Mutations in a minibinder against a Rhodococcus DUF222 protein

The target is a DUF222 domain-containing protein from an unclassified Rhodococcus.

Target sequence: MSGTAGELADALVEQHASIARAQFVEIDAVTTLYFERCDEDEKAGGNAAVQGEFANIEVAFVLSVTEYAATRMIALGCDLRLRLRRVSAAFASGKIDVGQATALSEVLANVSEGALDLIEKLLVEGAAGCSSWV

Starting binder sequence: NRRRRRIRRAIRELAREFARLRKQAPDSADARALRRRFERVQSSDESEDTVFDLKITVIALEGLIRLQRRRRR

Predicted starting complex, target first:
Amino acid sequence: MSGTAGELADALVEQHASIARAQFVEIDAVTTLYFERCDEDEKAGGNAAVQGEFANIEVAFVLSVTEYAATRMIALGCDLRLRLRRVSAAFASGKIDVGQATALSEVLANVSEGALDLIEKLLVEGAAGCSSWV
Amino acid sequence: NRRRRRIRRAIRELAREFARLRKQAPDSADARALRRRFERVQSSDESEDTVFDLKITVIALEGLIRLQRRRRR
């Protein structure tokens, strides 16, 4: 049932947030798979430099995406889990979607560890506003 | 169309703001890396994604300037 224009807009915002949360769960699962393959390679005596090197091919097959897309998913997932805790929380809660999380990760790759804490905070605050631009 | 003109205007405004902030920014590897990214993204395409990317790059440069100011005594 269609409501007022404001109620329809609220529903669209909520549905997009729901999609964003599902995207996070997918990225988090891809990340877990990657680390699992790294752990298996390490236990088999594999070279640390090549641990998990085939994970992108596996992700590409399972999700029917390109190997390039799979590599980018793994890269984002690792960055969220290991470095970008604020971006990860915003993505997990659906405040930003996977495209925004990717852009934030890429911009923050240009920021050294000493500046990271403040700049990540400012970016997440700014990006959450971008989804609904006011 | 009208949407494309609005995007182009937004990109130009972001470029002016970035240039203004560059004058205040530290001469650091972080600031140089953000400048290189801004220039690359600015010339990529005219889309809402590009506008978003440039906006967050501007905010990142503002962050570096705030850190520089906090570190002065």

All structures and effects here are computed by a predictive model, not measured.

1. What happens when F52W enlarges an aromatic side chain in helix 3 of the binder? Result: The variant scores below the starting design. F52 lies against the target's Q100, A103, A127 and C130, while W52 keeps the first three and trades C130 for L104. The larger ring may fit this patch less well.

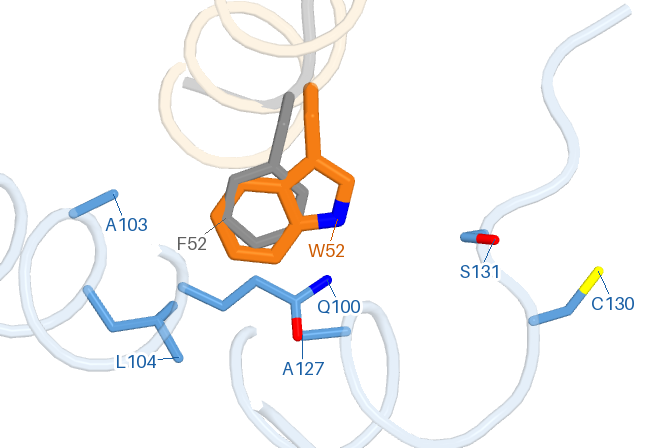
F52W is shown with the old side chain in gray, the new one in orange, and target residues Q100, A103, L104, A127, C130 and S131 in blue. The close-ups each come from a single predicted structure, whose polar contacts are dashed; a bond that most other predictions lack is treated as absent in the text.

2. How does S43A, which removes a hydroxyl group from binder helix 2, affect the starting design? Result: It is predicted to be tolerated, with about the same outcome, and is not kept. Neither serine nor alanine holds a lasting contact with the target, which probably explains the indifference.

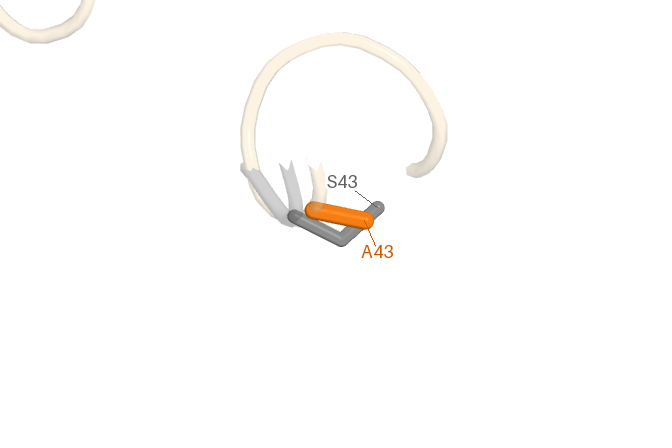
S43A is shown with no target residue near enough to draw.

3. What does R37Q do in binder helix 2? Result: It brings a large predicted loss against the starting design. R37 touches the target's E106 and V107 and forms a salt bridge with E106, whereas the variant cannot be placed reliably. Glutamine may give up the charge without offering enough hydrophobic surface in return.

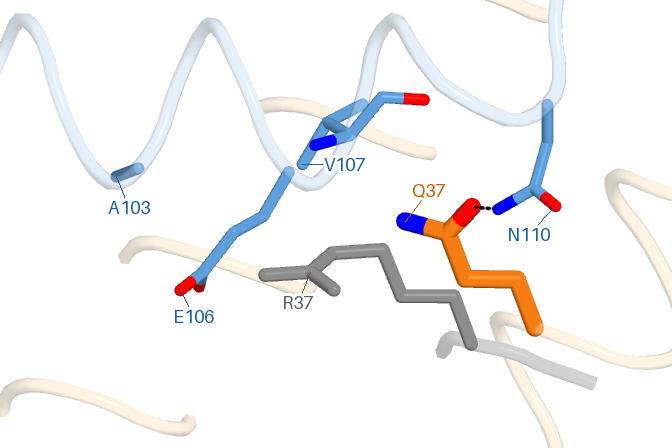
R37Q appears with target residues A103, E106, V107 and N110.

4. How does K55L, a change from charged to hydrophobic in binder helix 3, compare with the start? Result: It comes out far behind in the prediction. K55 rests against the target's W133, possibly helped by the attraction between a positive charge and an aromatic ring. Leucine lacks that charge, but its own contacts are unknown because the modelled complex is uncertain.

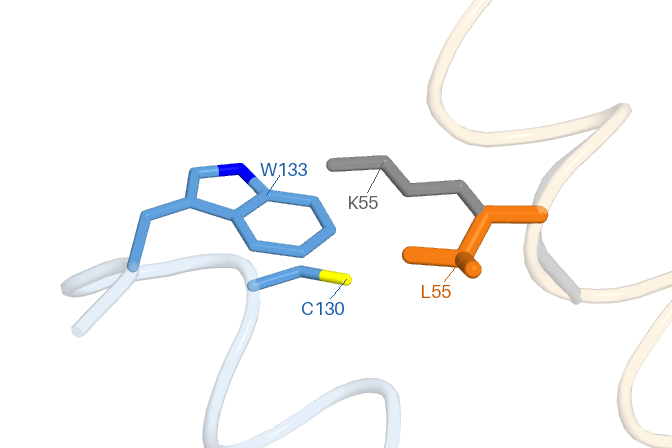
K55L is laid onto the earlier design's pose, with target residues C130 and W133.

5. What if K55E reverses the charge at that binder position? Result: This is predicted to be very damaging, so the starting design remains the best design so far. The contact with the target's W133 disappears, and E55 finds no stable partner. Together with K55L, this suggests a preference for a long, positive side chain.

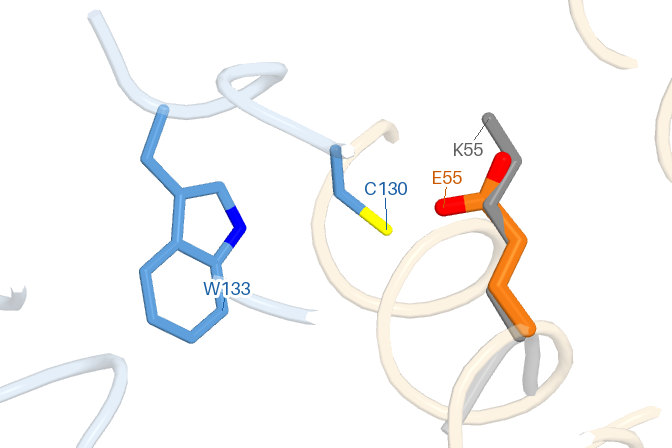
K55E is drawn with target residues C130 and W133.

6. What follows from R71I, near the end of binder helix 3? Result: The variant scores far below the start. R71 only grazes the target's G114, and I71 makes no consistent contact. The contacts do not explain so large an effect.

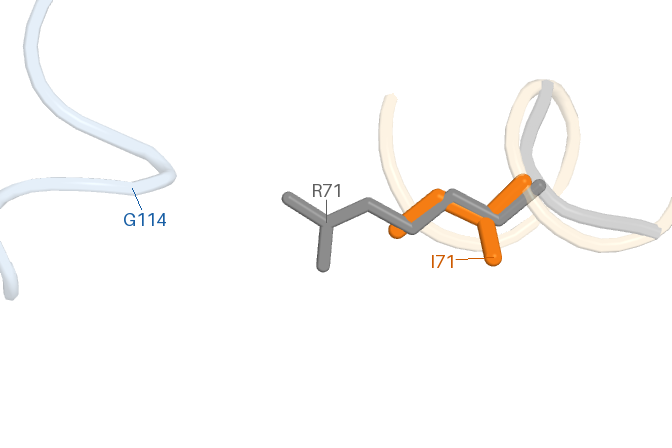
R71I is shown with target residue G114.

7. How does the longer, polar side chain of A33Q fare in binder helix 2? Result: It is predicted to weaken binding relative to the start. Both alanine and glutamine touch N110 in a target loop, so the contacts give no clear reason.

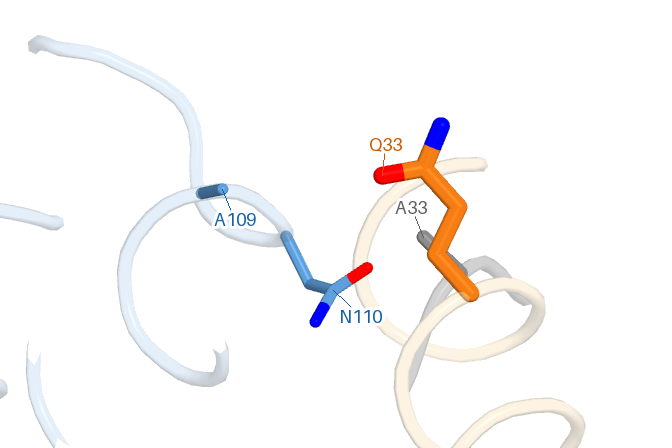
A33Q appears with target residues A109 and N110.

8. What is the effect of R37I, which puts a branched hydrophobic residue in binder helix 2? Result: It comes out ahead of the start in the prediction and becomes the best design so far. I37 keeps the contact with the target's V107 but gives up E106, so that salt bridge is dispensable. The binder repositions: its I7 reaches target C130, and its R36 forms hydrogen bonds to the target backbone at E106 and V107. Meanwhile, binder D30 leaves target V111, and binder A33 and L34 leave target N110. Isoleucine plausibly suits the nonpolar valine, though the rearrangement may also contribute.

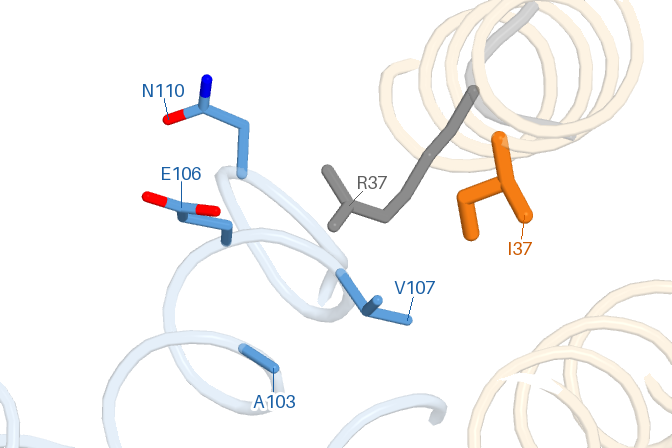
R37I is drawn with target residues A103, E106, V107 and N110.

9. With R37I in place, what does I56M do in binder helix 3? Result: The predicted loss is large, and the mutation is dropped. I56 sits among the target's A103, L104, V107 and L123, but no dependable arrangement emerges with methionine. A longer, more flexible chain may fill this hydrophobic site poorly.

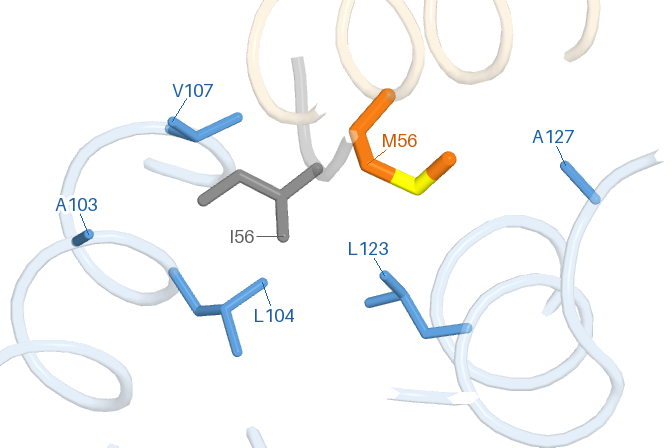
I56M is laid onto the earlier design's pose, with target residues A103, L104, V107, L123 and A127.

10. How does I7L, in binder helix 1, change the R37I design? Result: It is predicted to be advantageous and is carried forward with R37I. I7 touches the target's C130, whereas L7 has no persistent target contact. Binder K55 also loses C130, and binder R36 gains target A109. Any benefit seems indirect, and these contacts do not establish its source.

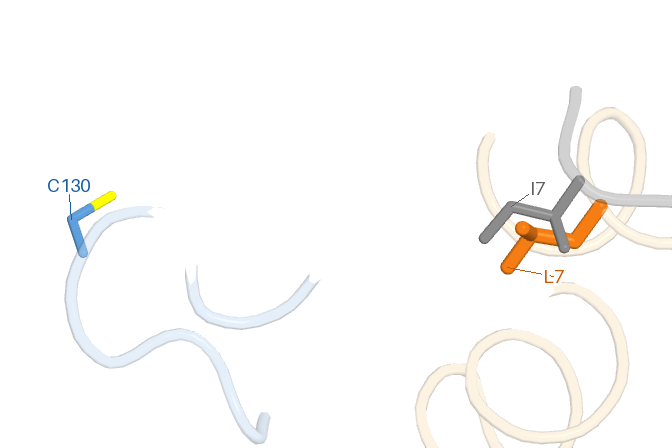
I7L is shown with target residue C130.

11. What comes of K55R, which keeps the positive charge in binder helix 3? Result: It is predicted to strengthen binding, and joins I7L and R37I in the best design so far. K55 by now only brushes the target's A127 and V134, while R55 lies against target W133, where its flat, charged end may suit the ring. The binder moves, bringing its L34 to target V111 and its F52 to target A103 and C130. Its R36 loses hydrogen bonds to the target backbone at E106, V107 and A109.

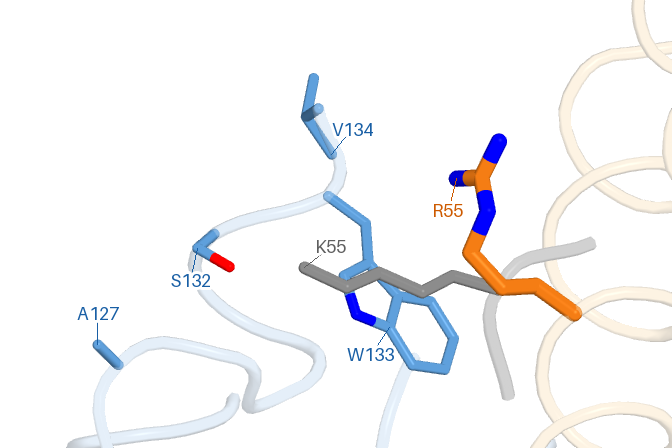
K55R appears with target residues A127, S132, W133 and V134.

12. What happens when F52V replaces a ring with a small branched side chain in binder helix 3? Result: The variant scores far below the best design so far. F52 spans the target's Q100, A103, C130 and W133, and with valine the binder's placement becomes uncertain. Since tryptophan also falls behind, this patch seems to favor the intermediate size of phenylalanine.

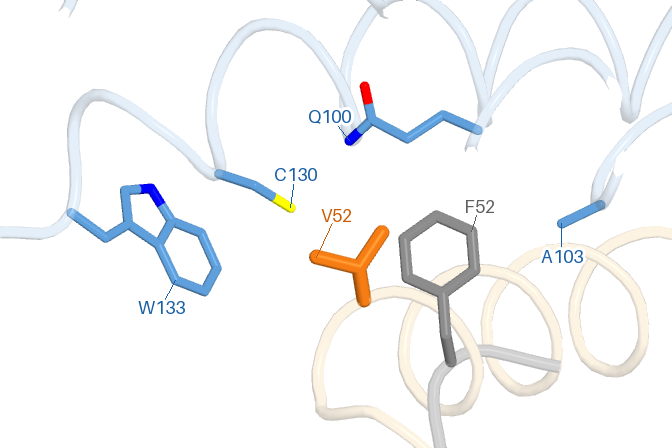
F52V is drawn with target residues Q100, A103, C130 and W133.

13. How does shortening a side chain in binder helix 3 with L64V turn out? Result: It is predicted to weaken binding greatly. L64 rests on the target's I119, but V64 only skims V111, A115 and I119, probably for lack of reach. As the binder shifts, its D30 loses target S112, including a backbone hydrogen bond, and its L34 loses target V111. Binder R36 gains target N110, and binder R40 gains target V107 and a salt bridge to E106, apparently without making up the difference.

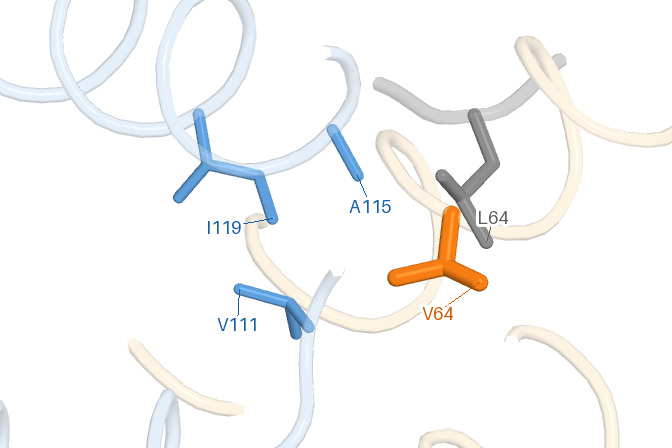
L64V is shown with target residues V111, A115 and I119.

14. What does I37L, an exchange of isomers in binder helix 2, do? Result: It comes out behind the best design so far in the prediction. Both residues touch the target's V107. Elsewhere, binder L34 loses target V111, binder F52 exchanges target A103 and C130 for L104, and binder R40 forms a salt bridge with target E106. Where the side chain branches may influence how the whole binder sits.

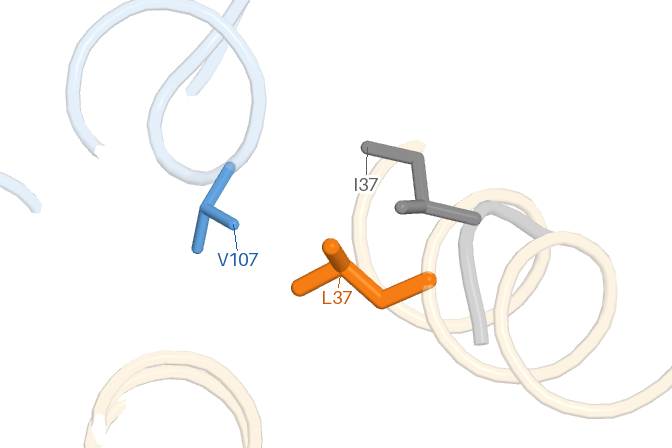
I37L appears with target residue V107.

15. And what of I37F, with an aromatic ring at that binder position? Result: A large predicted loss follows, so I37 stays. Isoleucine contacts the target's V107, while the phenylalanine variant yields no trustworthy binding geometry. The ring may be too bulky, and the variants at this position suggest that shape matters as well as hydrophobicity.

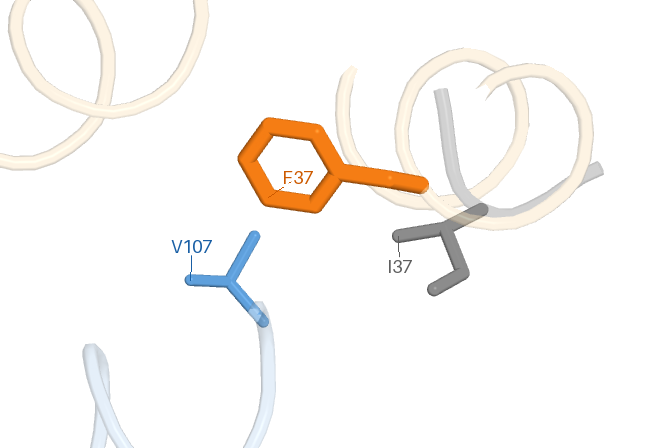
I37F is drawn with target residue V107.

16. How does R70W, late in binder helix 3, compare with the best design so far? Result: It is predicted to be very damaging. R70 lies against the target's L118, but W70 meets C130 in a rearranged complex. Binder L34, I37 and F52 lose target V111, V107 and A103, respectively. Tryptophan may favor another placement at the expense of these contacts.

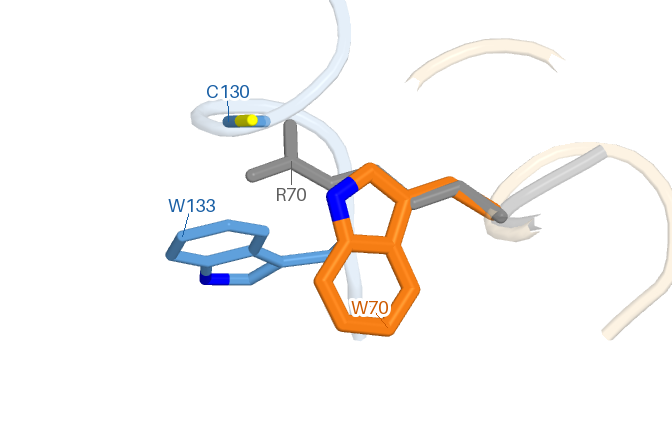
R70W is shown with the old binder laid onto the new pose, alongside target residues C130 and W133.

17. What is the effect of I56L, which moves a side-chain branch in binder helix 3? Result: The variant scores far below the best design so far. I56 contacts the target's A103, L104, V107, L108, L123 and W133, of which L56 retains only L104 and V107. The binder shifts, its L34 losing target V111 and its F52 trading target A103 and C130 for L104. As with I56M, the site appears to favor isoleucine's particular shape.

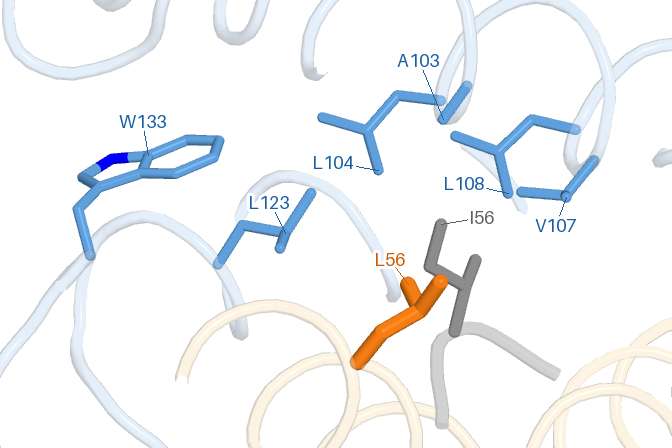
I56L appears with target residues A103, L104, V107, L108, L123 and W133.

The best design overall carries I7L, R37I and K55R. It comes out far ahead of the start in the prediction, and its interface is modelled with confidence.

Final binder sequence: NRRRRRLRRAIRELAREFARLRKQAPDSADARALRRIFERVQSSDESEDTVFDLRITVIALEGLIRLQRRRRR

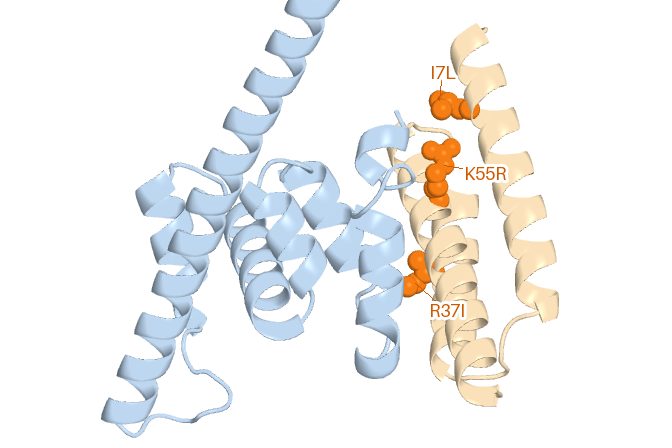
The whole final complex is shown with the target in pale blue, the binder in pale orange and the side chains that differ from the start as orange spheres.

The predictions favor a binder whose helix 3 fits closely against the target's hydrophobic helical surface. They prefer isoleucine at binder position 56, amid target A103, L104, V107, L108, L123 and W133, with phenylalanine at 52 beside it. Leucine suits binder position 64, against target I119, and a long positive side chain, preferably arginine, suits 55, against target W133. Binder R70, on target L118, is preferred to tryptophan. Binder D53, I59, A60, R66 and L67 extend this face, though alternatives there are untested.

In binder helix 2, the predictions favor isoleucine at 37, against target V107, while the unchanged D30 and L34 hold the target loop at V111 and S112. Binder L7, A33 and R71 are also preferred to the alternatives tried, for unclear reasons. The predictions argue against resizing or reshaping the fitted hydrophobic side chains, removing the positive charge at binder position 55, and trading hydrophobic contacts for a salt bridge to target E106.